Q: What surface of the target does the binder cover?

A: The target is a CheW-like domain-containing protein from Desulfuromonas sp. The binder, a nanobody, lies across strands and loops, reaching a helix near the C-terminus. All structures and outcomes here come from computational predictions of the interface, not from measurements.

Q: The target sequence is: MTAKVALLNFGGRDYSLPVDGIRHILQEPELFPLAGLCKGLAGVFLFSGEIVPMVSGDILADGETGGCGKNSYTIVYQSDYGSIGLPIEAAVRIVESQDGSFREATAEDESAVVSHFFQYREHNYPVLDIEKLLTLLSI

The starting nanobody is: EVQLVESGGGLVQPGGSLRLSCAASGGIYILDVMGWFRQAPGKEREFVAAIFRRSGSTAYADSVKGRFTISADNSKNTAYLQMNSLKPEDTAVYYCAKTRPRGPDDWGQGTLVTVSS

Predicted complex (target, then binder):
Amino acid sequence: MTAKVALLNFGGRDYSLPVDGIRHILQEPELFPLAGLCKGLAGVFLFSGEIVPMVSGDILADGETGGCGKNSYTIVYQSDYGSIGLPIEAAVRIVESQDGSFREATAEDESAVVSHFFQYREHNYPVLDIEKLLTLLSI
Amino acid sequence: EVQLVESGGGLVQPGGSLRLSCAASGGIYILDVMGWFRQAPGKEREFVAAIFRRSGSTAYADSVKGRFTISADNSKNTAYLQMNSLKPEDTAVYYCAKTRPRGPDDWGQGTLVTVSS
């Protein structure tokens, strides 16, 4: 069995994400917005009797002018910190990992949330590291 | 398997108040959310309120905004739901839920709230 990789757009930028952490994909879940200050979180939504925090689409952007696009779908992802919602701008595309290859980021292309790339056909998709993404919420 | 313990339900007249408690075990995590659902007979379970325990940020269903207040005492690992101006429509079993690092949320057995004359 070959592992699968999801190709998605988060915060206006293309990423890849291993499928084994994805629990479900919802279309436009009802979002209950936060009252009070909570950087990088957009609210909560319900999934199968669970309260799931939604990561803000602009978590990687400047606080004033985030690059959030319109989000039609939400990935429910199992993290080491619990389930989270990842807002994405288009339907996820699933591909076989063996149809591409992984490489470590170089010093020139690594970031706070990207340490690997998935090379697929004509594109390099940064691998979104969900645990590193969530450490940005530690404030 | 007792991980969350709800208490504080009961019978109250319309316009009355109740305070629900949810005592949890375990630590407080980076994305630690505690919240309340409710389910009336024959209806789907619905969201009531949630609190992010590290930041103190809250979310509410529209039907309870302004009447219910969720809070937490992290030293006691406990969340509270203060319910004011109760209506017959608030009658339900109230369930506490808490996110956890791996797997589905934990929730308790519920506490019954009845609002009637």
């Amino acid at each position: 069995m070959t592992a699968k990789v999801a190709l998605l757009n988060f915060g206006g930028r293309d990423y890849s994400l291993p499928v084994d952490g994805i629990r479900h994909i919802l279309q436009e879940p009802e979002l209950f917005p936060l009252a009070g200050l909570c950087k990088g979180l957009a609210g909560v939504f319900l999934f199968s009797g669970e309260i799931v925090p939604m990561v803000s689409g602009d978590i990687l952007a400047d606080g004033e002018t985030g690059g959030c696009g319109k989000n039609s779908y939400t990935i429910v992802y199992q993290s080491d910190y619990g389930s989270i919602g990842l807002p994405i701008e288009a339907a996820v595309r699933i591909v076989e990992s063996q149809d591409g290859s992984f490489r470590e980021a170089t010093a020139e292309d690594e970031s706070a949330v990207v340490s690997h790339f998935f090379q697929y056909r004509e594109h390099n998709y940064p691998v979104l590291d969900i645990e590193k993404l969530l450490t940005l919420l530690s404030i | 398997e007792v991980q969350l313990v709800e208490s504080g339900g009961g019978l109250v007249q319309p316009g009355g108040s109740l305070r629900l408690s949810c005592a949890a075990s375990g630590g407080i995590y980076i994305l630690d959310v505690m919240g309340w659902f409710r389910q009336a007979p024959g209806k789907e379970r619905e969201f009531v309120a949630a609190i992010f325990r590290r930041s103190g940020s809250t979310a509410y269903a529209d039907s309870v905004k302004g009447r219910f207040t969720i809070s937490a005492d992290n030293s006691k690992n406990t969340a509270y739901l203060q319910m004011n101006s109760l209506k017959p429509e608030d009658t339900a079993v109230y369930y506490c839920a808490k996110t956890r690092p791996r797997g589905p949320d934990d929730w308790g057995q519920g506490t019954l709230v009845t609002v009637s004359s």

Numbering runs sequentially along each chain, and mutations are always in the binder. The first step is A to D at position 59, in CDR2, with G to R at position 103, in CDR3. A59 rests on target F32, while G103 grazes target E50 and Q78. Is this a worse binder than the start?

A: Yes, it is predicted to bind far worse, so the start stays. No reliable pose emerges. A charge beside the target's aromatic ring may be costly, but either mutation could be responsible.

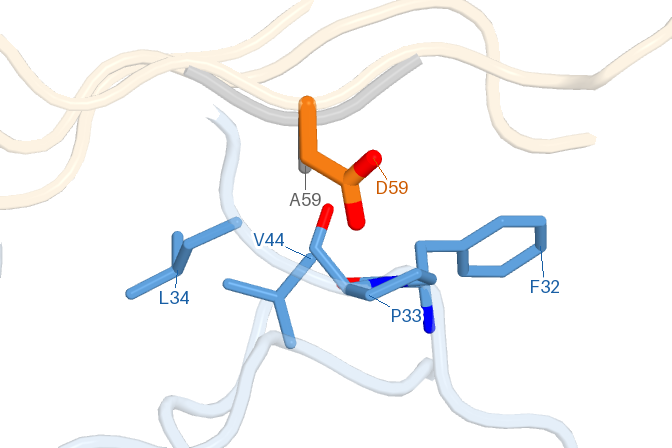
A to D at position 59, overlaid on the earlier pose, with the old side chain gray, the new one orange and target F32, P33, L34 and V44 blue. In every panel, a dashed line is a polar contact in that particular model; some don't hold up in repeat predictions, and the text doesn't count them.

Q: Next comes V to M at position 33, in CDR1, with G to A at position 103. V33 only brushes target I51. Should this pair be avoided?

A: Yes, predicted binding drops. M33 reaches target V44, I51 and P53, but A103 finds no steady partner, and CDR3 loses hydrogen bonds to target G82 and I51. The loop may need glycine's flexibility.

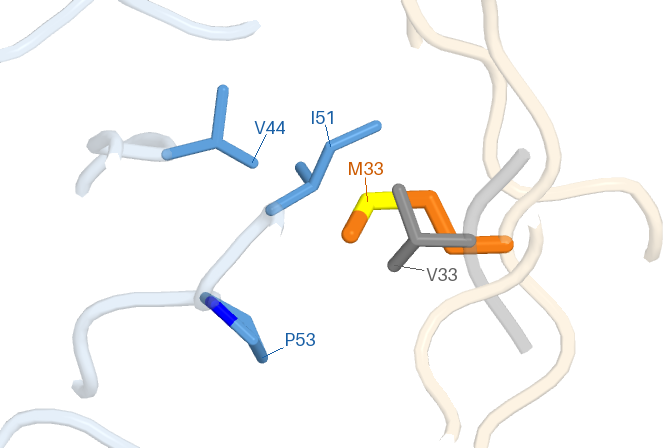
V to M at position 33, with target V44, I51 and P53.

Q: Take G to Q at position 103 with P to V at position 104, where proline lies against target E50. Say whether that raises binding.

A: It doesn't; it lowers predicted binding. Q103 meets target R23, but V104 makes no lasting contact, and the same hydrogen bonds disappear. Again, the loop's shape may be disturbed.

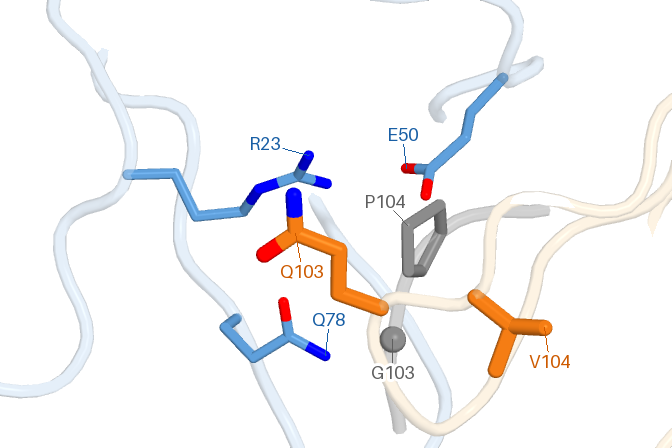
G to Q at position 103 and P to V at position 104, with target R23, E50 and Q78.

Q: Consider S to A at position 57, in CDR2, with T to L at position 99, in CDR3. S57 touches target L34, and T99 hardly reaches target I51. Could these tighten the hold?

A: Yes, the predicted hold is tighter, and both carry forward. A57 stays on target L34, while L99 meets target P53 and G82. Binder L31 shifts from target L134 to P53, and binder P101 loses its hydrogen bonds. Added hydrophobic packing plausibly outweighs that loss, though neither mutation is isolated.

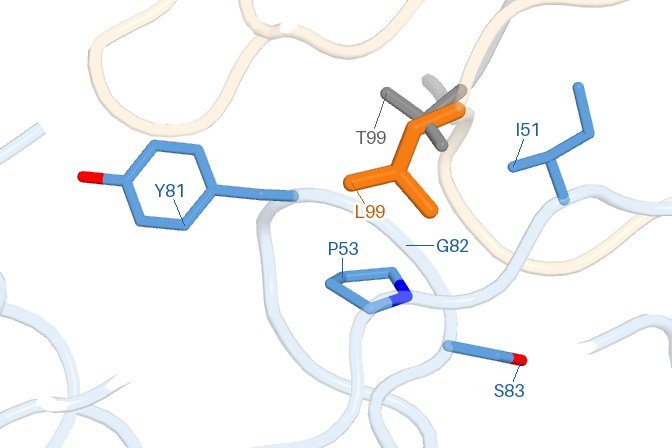
T to L at position 99, with target I51, P53, Y81 and G82.

Q: In CDR1, L31 now contacts target P53, Y81 and L137. Does L to I at position 31 make a worse binder than the best design so far?

A: Yes, it is modelled as binding worse. I31 keeps target Y81 but trades P53 and L137 for L134 and I139, and some packing elsewhere goes. Branching nearer the backbone may fit less well.

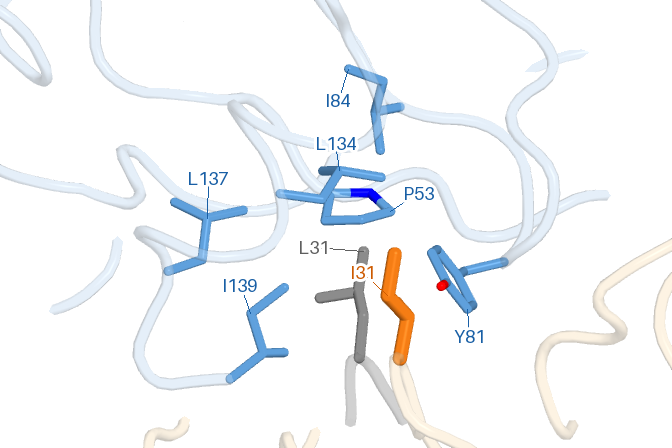
L to I at position 31, with target P53, Y81, L134, L137 and I139.

Q: What about T to G at position 58 with D to N at position 105? T58, in CDR2, shares a backbone hydrogen bond with target A35, and D105, in CDR3, sits near target E50. Should these be avoided?

A: No, they boost predicted binding, and both are kept. G58 preserves the backbone bond, N105 lies against target E50, and binder P101 regains its bond to target Q78. Removing repulsion between negative charges is a likely reason, although the glycine may contribute.

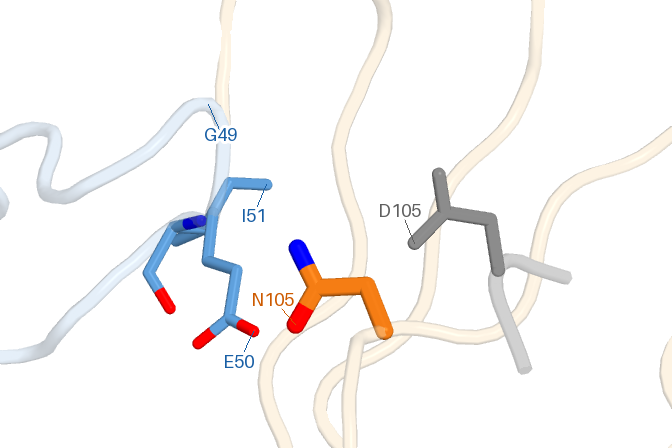
D to N at position 105, with the old binder overlaid on the new pose beside target G49, E50 and I51.

Q: Binder V33 now rests on target P53. Say whether V to E at position 33 raises binding.

A: It doesn't; predicted binding falls sharply, and the binder cannot be placed with confidence. This hydrophobic patch probably offers nothing to repay stripping water from a carboxylate.

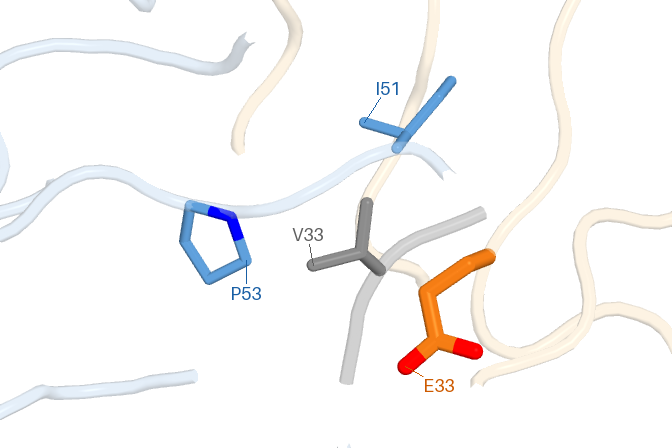
V to E at position 33, with target I51 and P53.

Q: In CDR2, F52 touches target L34, L41, G43, V44 and P53, and A57 touches target L34. Could F to H at position 52 with A to M at position 57 give a tighter hold?

A: No, a looser hold is expected. M57 remains on target L34, but H52 keeps only target L41. The smaller, more polar ring probably covers the patch poorly, though methionine may share the blame.

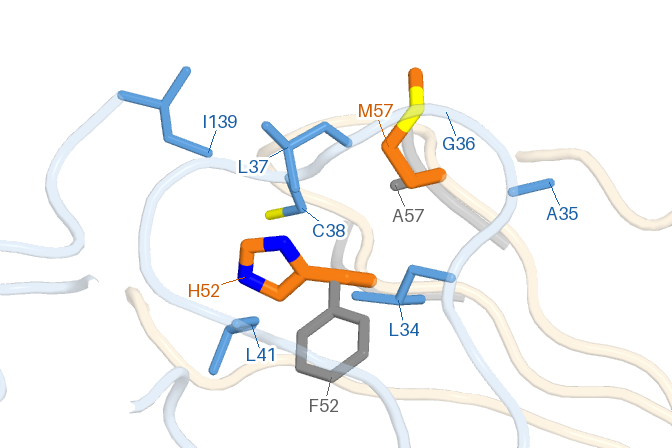
F to H at position 52 and A to M at position 57, with target L34, C38 and L41.

Q: The next step is L to F at position 31, where leucine touches target P53 and Y81. Is that a worse binder?

A: Yes, its computed binding is worse. F31 contacts target Y81, I84 and L137 but leaves P53. Isoleucine loses that contact too, suggesting that leucine's shape suits this spot.

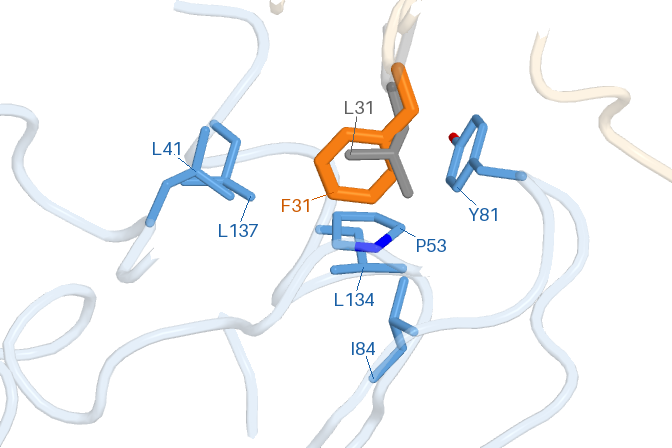
L to F at position 31, with target P53, Y81, I84 and L137.

Q: Should V to F at position 33, replacing the valine on target P53, be avoided?

A: No, it boosts predicted binding and joins the best design so far. F33 spans target L34, L41, V44 and P53, and framework F47 gains target I51. The large nonpolar ring seems to fill space that valine leaves open. Methionine also reaches further, but its accompanying mutation may mask any benefit.

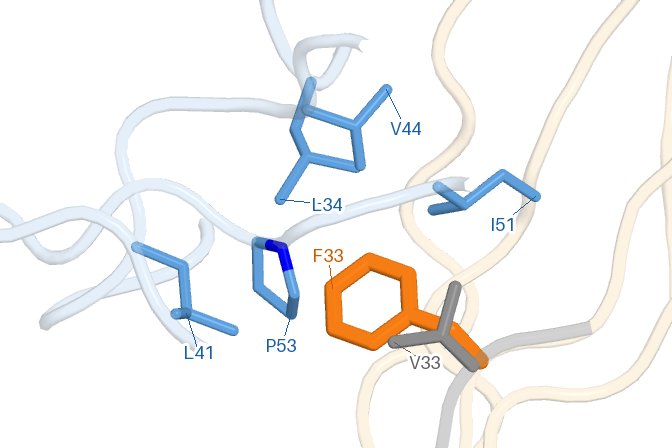
V to F at position 33, with target L34, L41, V44 and P53.

Q: In CDR3, R100 only skims target Y81 and G82. Say whether R to K at position 100 raises binding.

A: It doesn't; predicted binding is flat, and arginine stays. Lysine keeps the charge and the same faint contacts, so the target probably sees little difference.

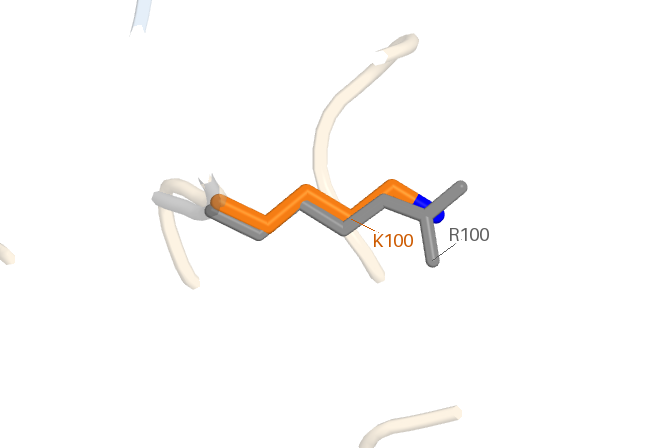
R to K at position 100, with no target residue near enough to draw.

Q: Binder L99 leans on target P53. Could L to V at position 99 tighten the hold?

A: No, the modelled hold stays similar, so leucine remains. V99 touches target I51 instead, and binder I30 picks up target S138. One hydrophobic contact apparently substitutes for another.

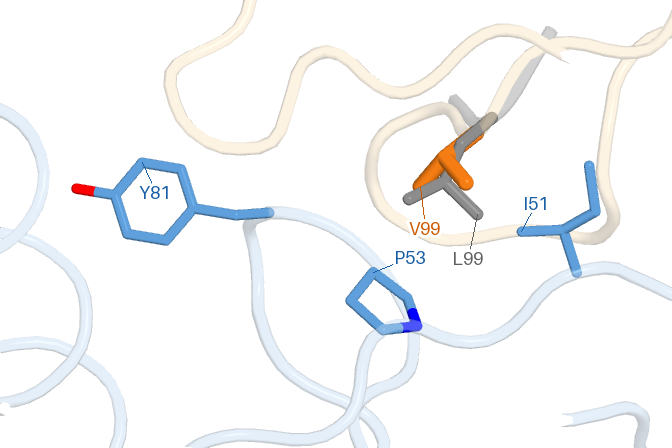
L to V at position 99, with target I51, P53 and Y81.

Q: Binder P101 rests on target Y81, and its backbone hydrogen-bonds to target Q78 and G82. Is the binder worse after P to G at position 101?

A: No, it is predicted to bind about the same, and proline is retained. Glycine loses the packing but keeps both bonds, suggesting that the ring adds little.

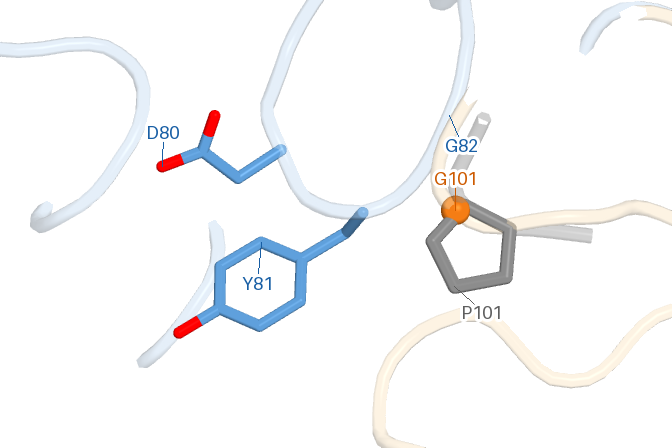
P to G at position 101, with target D80, Y81 and G82.

Q: Now take I to L at position 30, in CDR1, with A to G at position 57. I30 touches target Y81 and T135, and A57 touches target L34. Should these be avoided?

A: Not necessarily; the pair is predicted to be neutral, though it isn't adopted. L30 meets target Y81, L134, L137 and S138. G57 nearly lets go of target L34, which binder F52 picks up. Gains and losses may cancel.

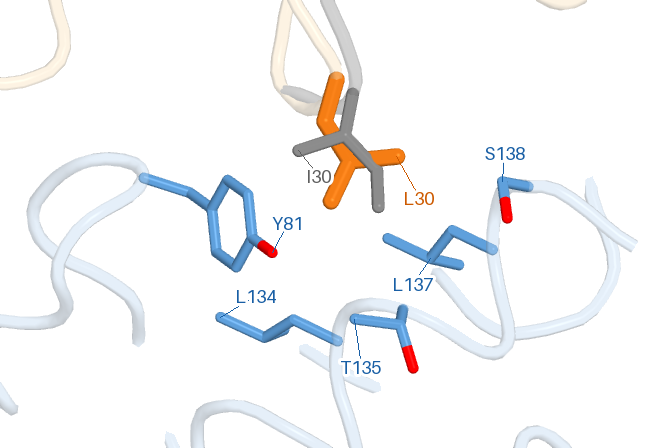
I to L at position 30, with target Y81, L134, T135, L137 and S138.

Q: Binder F33 covers target L34, L41, V44 and P53, while R54, in CDR2, touches target S138. Say whether F to Y at position 33 with R to F at position 54 raises binding.

A: It doesn't; it greatly lowers predicted binding, leaving no trustworthy pose to explain why. Burying tyrosine's hydroxyl could be costly, but so could replacing the arginine.

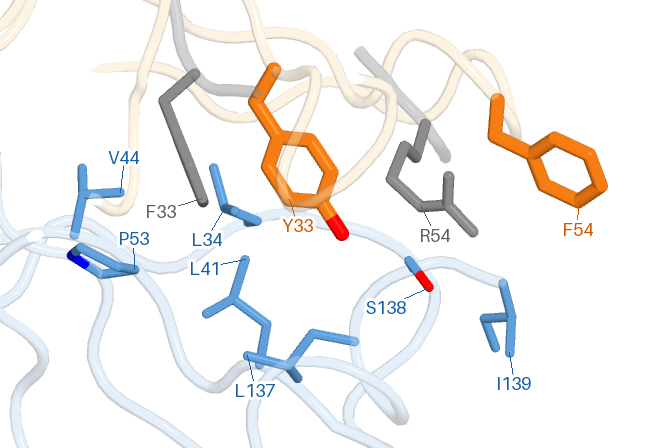
F to Y at position 33 and R to F at position 54, with target L34, L41, V44, P53 and S138.

Q: Which design is best overall?

A: It carries V to F at position 33, S to A at position 57, T to G at position 58, T to L at position 99 and D to N at position 105. It is predicted to bind far better than the start, with a confidently modelled interface.

Its sequence is: EVQLVESGGGLVQPGGSLRLSCAASGGIYILDFMGWFRQAPGKEREFVAAIFRRSGAGAYADSVKGRFTISADNSKNTAYLQMNSLKPEDTAVYYCAKLRPRGPNDWGQGTLVTVSS

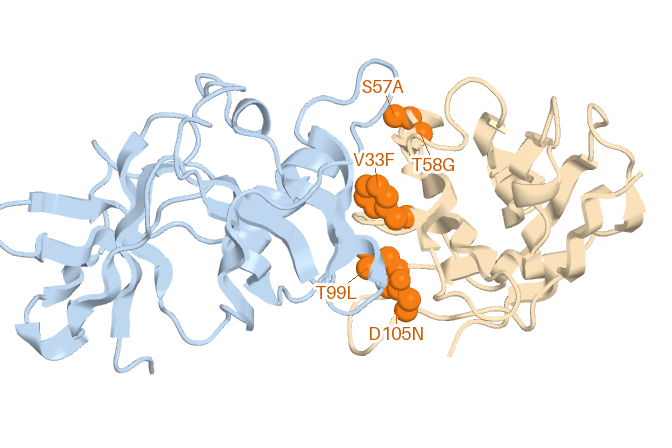
The final complex, with the target pale blue, the binder pale orange and side chains that differ from the start as orange spheres.

Q: What does this target want from a binder?

A: The predictions favor nonpolar cover for target L34, L41, V44 and P53, supplied by phenylalanines at binder positions 33 and 52, leucine at 31, and leucine or valine at 99. Framework F37 and F47 extend that cover over target L46 and I51, and the binder's small A59 sits against target F32.

Around this core, they favor backbone hydrogen bonds from binder positions 58 and 101 and, probably, a neutral residue at 105 beside target E50. Binder R102 keeps a salt bridge to target D80, though no step tests it. Positions 30, 57, 100 and 101 tolerate some variation.

They disfavor negative charge at 33 and isoleucine or phenylalanine at 31. Tyrosine at 33, histidine at 52, aspartate at 59 and replacements for binder G103 or P104 also look risky, although that evidence comes only from paired mutations.